# Mutating a minibinder against Proteoglycan 3-like

The target is Proteoglycan 3-like from Pipridae, possibly a single domain of it.

Target sequence: MTLLVPLGPVSPMAEETEETEEAVGLEVPEEAVGASDTQTLSVPSAPGASTRTYVVVPRCRTFHQAQSFCARRYRGKLASIHSASTNAFLLRLVHRLSNAGLVWIGAVSDPAIPRPYCHWTDRSPWDFSQWLPGHPLPGHHFCTSLCTNNARWRSVKCKRRLPFICEI

Starting binder sequence: VTPEELDALLDIFFGSGARTMPARLNKPELGPRIDLVFRKEDGALIVTITISPVPASAPAYTEIELEN

Modelled complex:
Amino acid sequence: MTLLVPLGPVSPMAEETEETEEAVGLEVPEEAVGASDTQTLSVPSAPGASTRTYVVVPRCRTFHQAQSFCARRYRGKLASIHSASTNAFLLRLVHRLSNAGLVWIGAVSDPAIPRPYCHWTDRSPWDFSQWLPGHPLPGHHFCTSLCTNNARWRSVKCKRRLPFICEI
Amino acid sequence: VTPEELDALLDIFFGSGARTMPARLNKPELGPRIDLVFRKEDGALIVTITISPVPASAPAYTEIELEN
């Protein structure tokens, strides 16, 4: 009987929880992608691992419709972007799927003094931005889009229909 | 994941016609293991990225285990 100090490979498969439940598509594990999915997501496959999923949806929807779509279809939200490398990564995904010039990302701005107040709708920290010069526009509530030809963000009326990026 | 690596993977995925493609990027010198899964579903592109610590530390599992 050993009470070793497992380091990973041995114990924590824990959630177990999941047994099972395969019940769900969770078990879809392998078959779907041969385990890729459930396994490739690998949560919680290895200690210290981090996993993130993005979905580029080429169908055009208003900002609110896009947010709702991400929530209902994927149980996620419009993506927040916290680094230039993530911004570039997502842009390359969009380029392979859509010819649109703008795509929704999960930020909004409201008029405020001395400049518009911005926030991510998922409430993550506002610690990065990559605005086109002159943006965000003042004076009104705007939603935020990523320009596919220059990687910068611009204010857009929230009722415009654009493709979008979900984050799970 | 570098832009060149991502572009190469996307070219392979979209050129293959496959609905799902796993990929792994191991940095030769050092650094964490990066796994990606690309999947198409209903016209959407889904990409999952998992970044795992370097396996070299995994060996310690042996010392702790075992019921046998």

However plausible they seem, the structures and binding effects described here are computed predictions, not measurements.

## The first helix and the pairing strand

How does mutating binder Leu10 to His affect complex formation? It is predicted to be strongly disfavoured. Leu10, on the first helix, rests against target Leu93 and Arg96. His10 keeps neither contact, the binder shifts, and its Pro3 and Leu6 lose their packing too, although its Leu9 reaches target Phe89. A polar ring probably suits this greasy patch poorly. The starting sequence remains the working design.

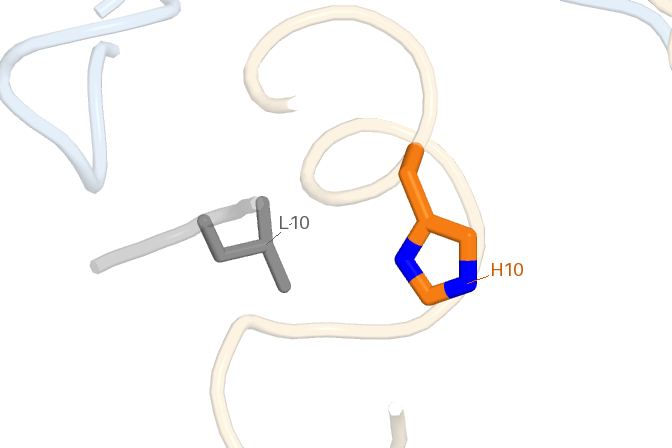
Leu10 to His, overlaid on the new pose, with the old side chain gray and the new one orange; target residues, blue elsewhere, are too distant to appear. Only one of the repeated predictions is pictured each time, with dashes for its possible hydrogen bonds; a bond that most other predictions lack is treated as absent in the text.

Does binding get better or worse with binder Ala44 to Leu? Most likely neither. Ala44 lies on the third strand, which pairs with a target strand, and touches target Val57. Leucine also reaches target Val55 and Tyr74, but the added contact brings no predicted gain, so alanine stays.

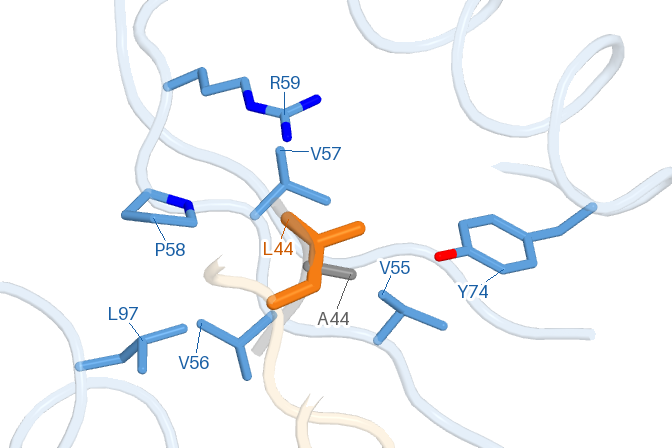
Ala44 to Leu beside target Val55, Val57 and Tyr74.

Does binder Leu6 to Met leave binding intact? No, it is predicted to impair binding severely. Both side chains reach from the helix to target Phe89 and Arg92, so the contacts do not explain the loss. The binder does shift, and perhaps flexible methionine seats the helix less well than branched leucine.

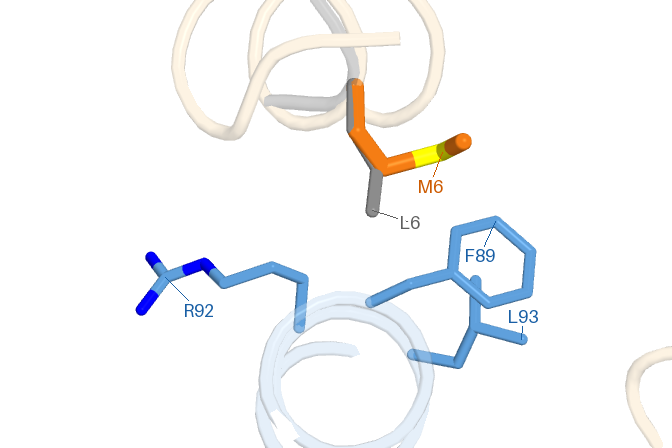
Leu6 to Met, overlaid on the new pose, with target Phe89, Arg92 and Leu93.

Is binder Leu45 to Tyr, with Ala58 to Leu, an upgrade over the working design? No, it is a large predicted downgrade. On the pairing strand, Tyr45 keeps the backbone hydrogen bond to target Val56 and the contact with Leu97, but loses Leu93. Binder loop position 58 has no lasting partner before or after. A poorly fitting ring is plausible, though neither mutation is tested alone.

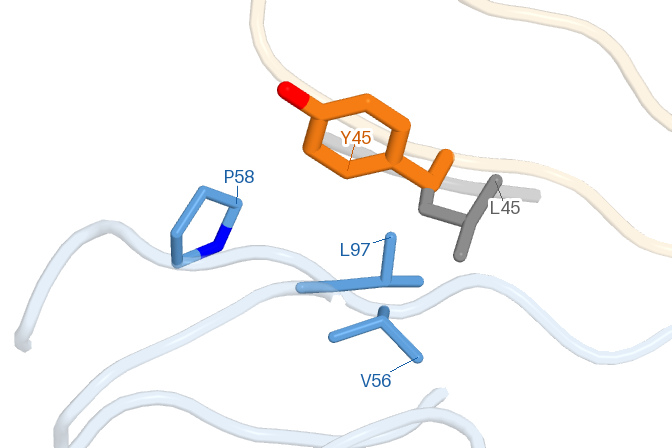
Leu45 to Tyr, overlaid on the new pose, with target Val56, Pro58 and Leu97.

What happens to complex formation with binder Thr20 to Tyr and Val47 to Phe? It is predicted to be heavily disfavoured, and the binder cannot be placed reliably. Val47 normally pairs its backbone with target Tyr54 and leans on Leu93, while binder Thr20, on the first strand, makes no stable contact. Phenylalanine may crowd the interface, but either mutation could be responsible.

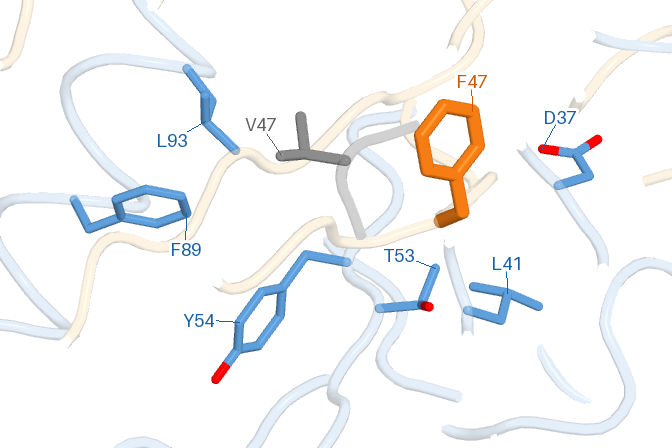
Val47 to Phe, superimposed on the earlier pose, with target Tyr54, Phe89 and Leu93.

Is binding better or worse with binder Pro3 to Val and Phe14 to Val? Much worse, most likely. Val3 still meets target Arg92, but farther along the helix Val14 loses the ring's contacts with target Arg96 and Leu97. New links from binder Asp7 to target Arg96 and binder Leu10 to target Arg92 do not compensate. The shorter reach at position 14 is a possible cause, though not an isolated one.

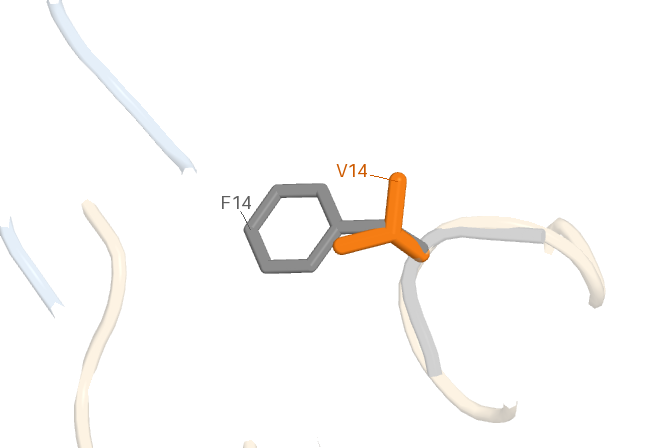
Phe14 to Val, overlaid on the new pose, with no target residue near enough to show.

Does binding survive binder Asp11 to Val together with Ala44 to Thr? No, it is expected to suffer badly, and no dependable pose emerges. Valine cannot form the salt bridge that Asp11 makes from the helix to target Arg96, and threonine brings a hydroxyl to the site facing nonpolar target Val57. Either could be costly.

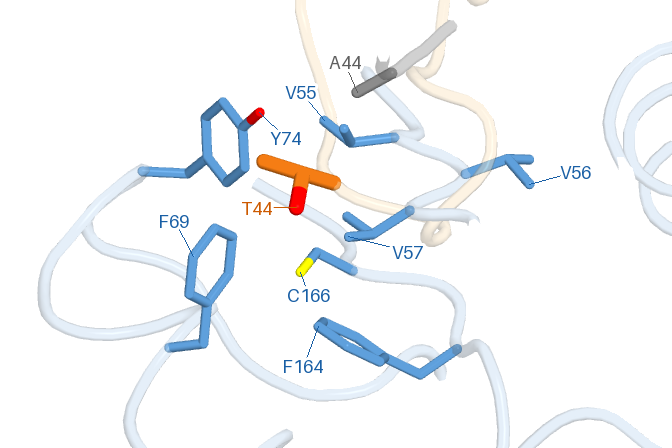
Ala44 to Thr, superimposed on the earlier pose, with target Val55, Val57 and Tyr74.

## Around the target's arginines and valines

Is binder Glu41 to Gln an upgrade? No, it is predicted to be a sideways move. Glu41, on the second strand, forms a salt bridge with target Arg73, which neutral glutamine only grazes. The bridge seems dispensable, perhaps because binder Asp42 also pairs with that arginine. The working design keeps Glu41.

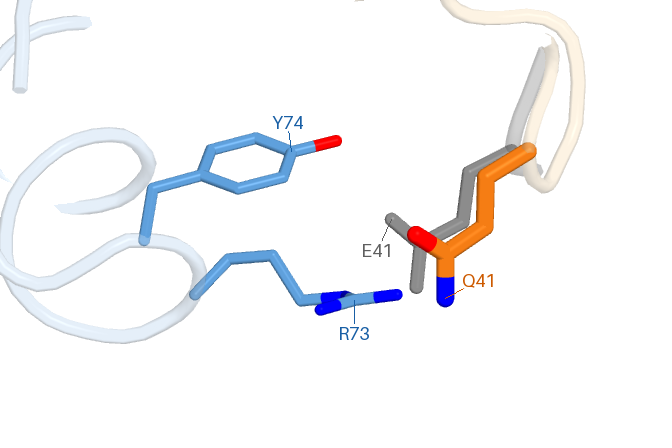
Glu41 to Gln beside target Arg73 and Tyr74.

What does binder Leu10 to Arg do to complex formation? It is predicted to disfavour it sharply. The contacts with target Leu93 and Arg96 vanish, and the binder adopts a different pose. As with histidine, losing a snug hydrophobic side chain probably matters, and arginine may also be repelled by target Arg92 and Arg96.

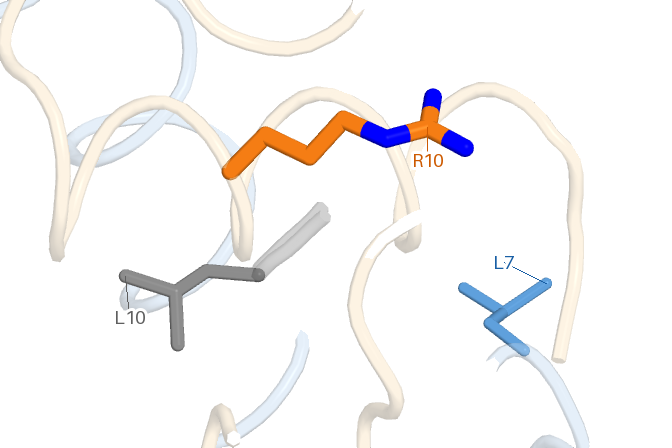
Leu10 to Arg, overlaid on the new pose, with target Leu7.

Does binding to the target get worse or better with binder Ala44 to Trp? It is expected to be far worse. Alanine fits against target Val57, whereas the tryptophan variant has no trustworthy placement. Since leucine is tolerated, the site appears to have some spare room, but too little for a rigid double ring.

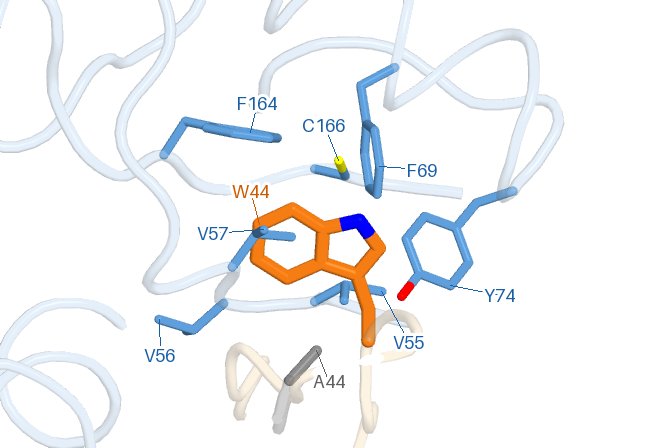
Ala44 to Trp, superimposed on the earlier pose, with target Val55, Val57, Phe69 and Tyr74.

Do binder Ala44 to Phe and Ile46 to Tyr leave binding intact? No, predicted binding falls steeply and the pose becomes uncertain. The original residues lie on one face of the pairing strand, against target Val57 and Val55 respectively. Two aromatic rings might hold the strands apart, though their separate effects are unknown.

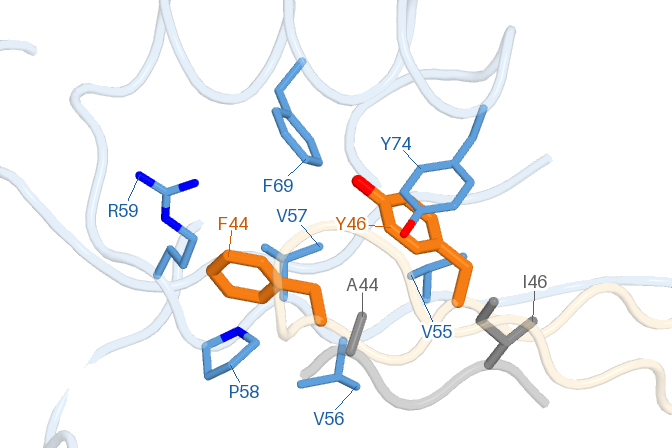
Ala44 to Phe and Ile46 to Tyr, superimposed on the earlier pose, with target Val55, Val57 and Tyr74.

## Across the binder's sheet

Are binder Val37 to Ile and Ile64 to Met an upgrade? No, modelled binding is about the same. These positions, on the second and fourth strands, hold no persistent target contact in either form, and both stay hydrophobic, which may explain the tolerance. The working design is still the starting sequence.

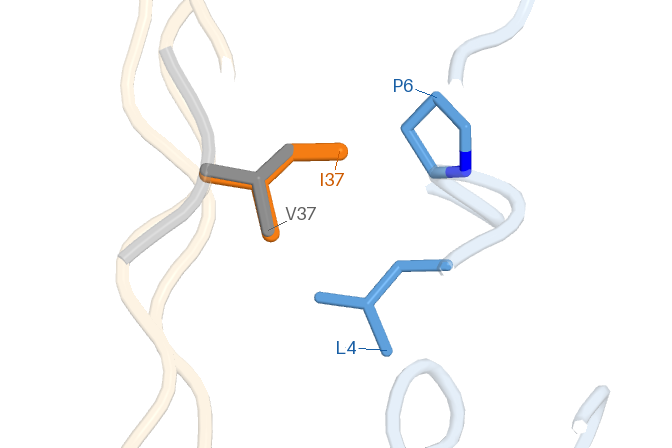
Val37 to Ile, overlaid on the new pose, with target Leu4 and Pro6.

How does complex formation respond to binder Ile49 to Glu and Glu65 to Thr? It is predicted to be favoured. On the pairing strand, Ile49 lies against target Tyr54 and Phe89. Glu49 gives up those contacts, keeps the backbone hydrogen bond to target Arg52, and adds packing and a salt bridge with that arginine. As the pose shifts, binder Val1 meets target Phe89, while binder Thr65, on the fourth strand, newly brushes the target's first three residues. The charge pair is an appealing explanation, but this variant alone cannot assign credit. Both mutations enter the working design.

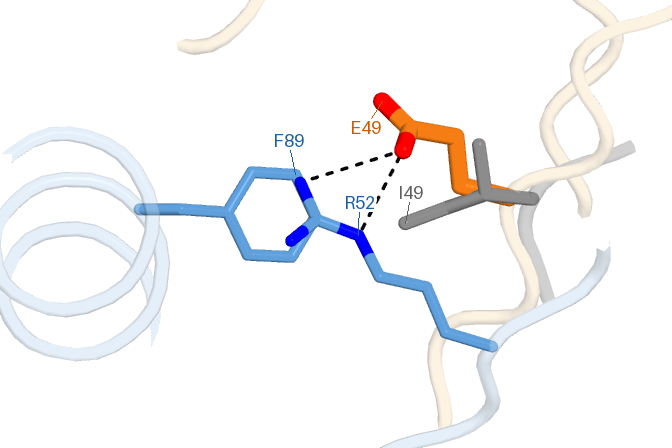
Ile49 to Glu, overlaid on the new pose, with target Arg52 and Phe89.

Does binding get better or worse on reverting binder Thr65 to Glu? Most likely neither. Glutamate skims target Met1 and Thr2, losing only a faint touch on Leu3. This variant differs from the start only by Glu49, which points to that residue as the source of the predicted gain. The working design retains Thr65.

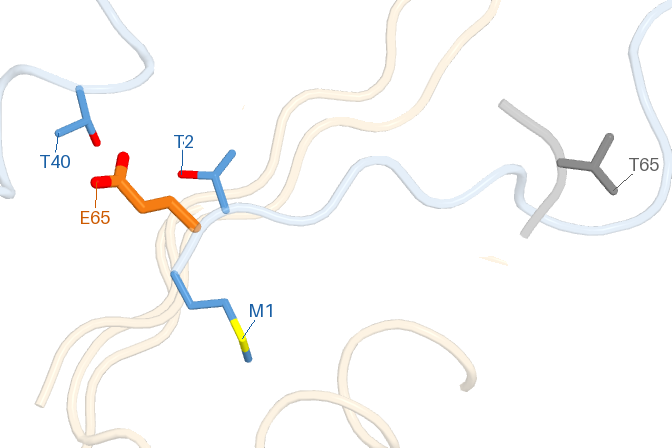
Thr65 to Glu, overlaid on the new pose, with target Met1, Thr2 and Thr40.

## The first strand and the helix face

Does binder Pro22 to Leu leave binding intact? Yes, it is predicted to be essentially untouched. Pro22, on the first strand, has no regular target partner, whereas leucine reaches target Leu41. Binder Ile12 also gains target Val5, but binder Leu6 loses a contact it now makes with target Leu93. These changes may cancel, and the mutation is not kept.

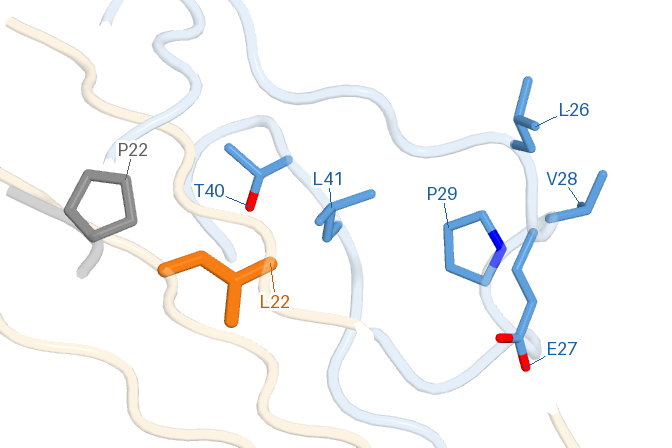
Pro22 to Leu beside target Leu26, Glu27 and Leu41.

Is binder Leu10 to Tyr an upgrade over the working design? No, it is a predicted downgrade. Leu10 now contacts target Arg92, Leu93 and Arg96, and so does tyrosine, but binder Leu6 parts from target Leu93. The larger ring may nudge the helix out of its best fit.

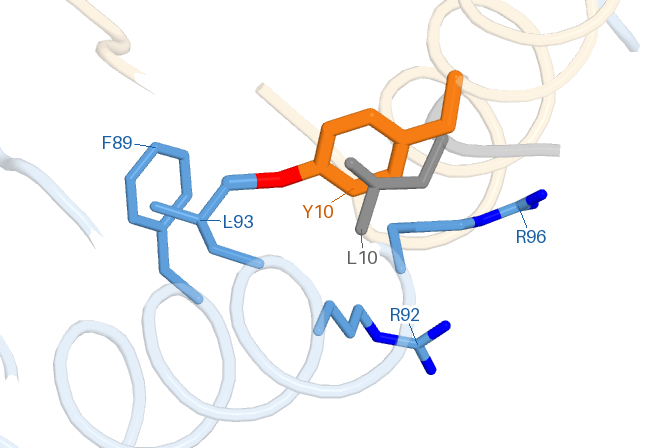
Leu10 to Tyr among target Phe89, Arg92, Leu93 and Arg96.

What is the effect on complex formation of binder Leu10 to Trp with Ala23 to Leu? It is predicted to be strongly disfavoured. Trp10 keeps leucine's partners, and position 23, on the first strand, gains none. However, binder Val1 loses target Phe89, and binder Leu6 loses target Arg92 and Leu93. New contacts from binder Lys27 and Val47 to target Val10 and Phe89, respectively, do not make up for this. Excess bulk at position 10 would agree with the tyrosine result, though Leu23 may contribute.

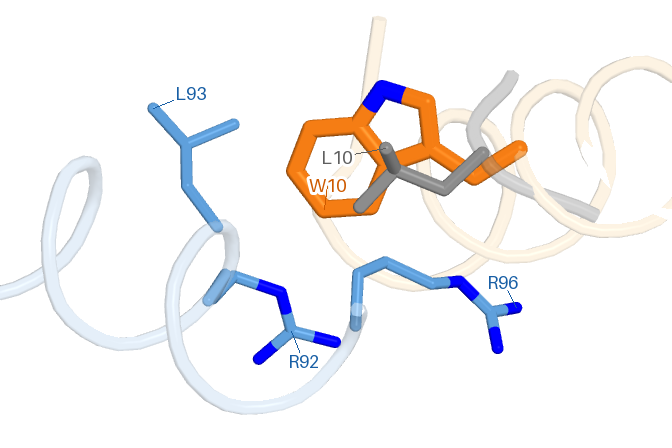
Leu10 to Trp, overlaid on the new pose, with target Arg92, Leu93 and Arg96.

Is binding better or worse with binder Arg24 to Asp and Asp35 to Leu? Much worse, most likely, with no reliable pose. Arg24, on the first strand, lightly touches target Gly25 and Glu27, so aspartate might meet repulsion there. Binder Asp35, on the second strand, has no lasting target contact but could support the fold. Such sparse contacts leave the cause unsettled.

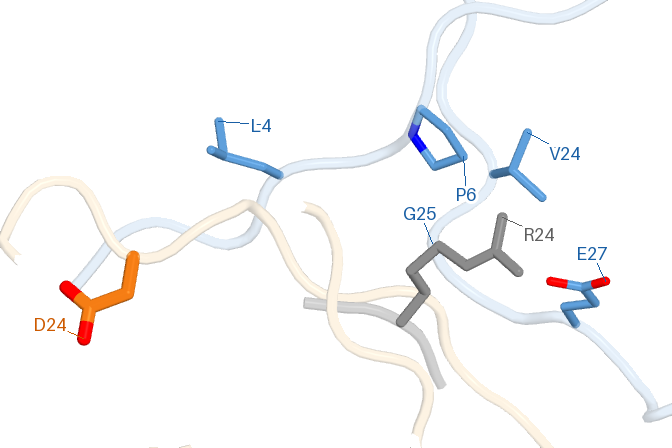
Arg24 to Asp, superimposed on the earlier pose, with target Val24, Gly25 and Glu27.

Does binder Pro22 to Arg leave binding intact? Yes, and it is predicted to improve it. The pose shifts, but neither residue holds a stable target contact, so direct contacts offer no explanation. Leucine brings no gain here, which suggests that removing proline is not enough. Longer-range attraction to the acidic stretch around target Glu27 is one possibility. Arg22 joins the working design.

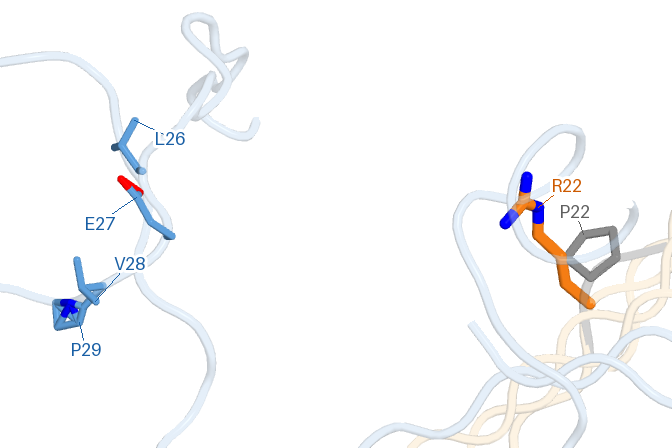
Pro22 to Arg near target Leu26, Glu27, Val28 and Pro29.

## The whole interface

The best design carries Pro22 to Arg, Ile49 to Glu and Glu65 to Thr. It is predicted to bind far better than the start, with a confidently modelled interface.

Final binder sequence: VTPEELDALLDIFFGSGARTMRARLNKPELGPRIDLVFRKEDGALIVTETISPVPASAPAYTEITLEN

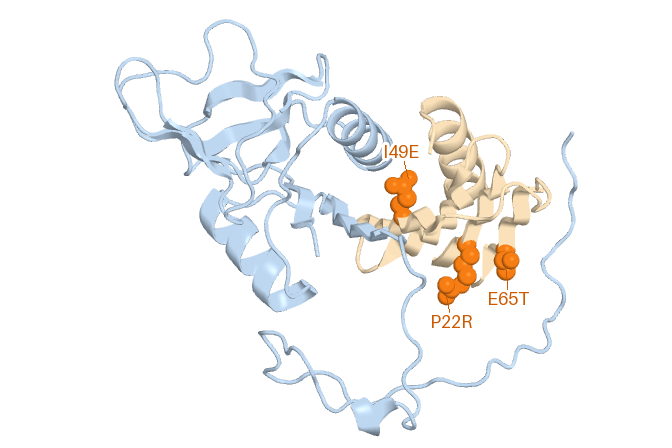
The final complex, with the target pale blue, the binder pale orange and the mutated side chains as orange spheres.

The predictions favour a binder that covers target Phe89, Arg92, Leu93, Arg96 and Leu97 with a closely fitting helix. That means leucines at binder positions 6 and 10, probably a large hydrophobic residue like Phe14, and aspartates at 7 and 11 facing the arginines. Methionine at 6 and polar, positive or aromatic replacements at 10 are best avoided.

They also favour a strand whose backbone, at binder positions 45, 47, 49 and 51, pairs with target Val56, Tyr54, Arg52 and Ser50. Binder positions 44 to 47 do best with aliphatic side chains, since every variant with an aromatic ring there fares far worse, although only Trp44 is tested alone.

Charge appears to matter selectively. The predictions favour glutamate at binder position 49, opposite target Arg52, and arginine at binder position 22, and they caution against replacing binder Arg24 and Asp35 together. The binder's charges at positions 41 and 65 make little predicted difference.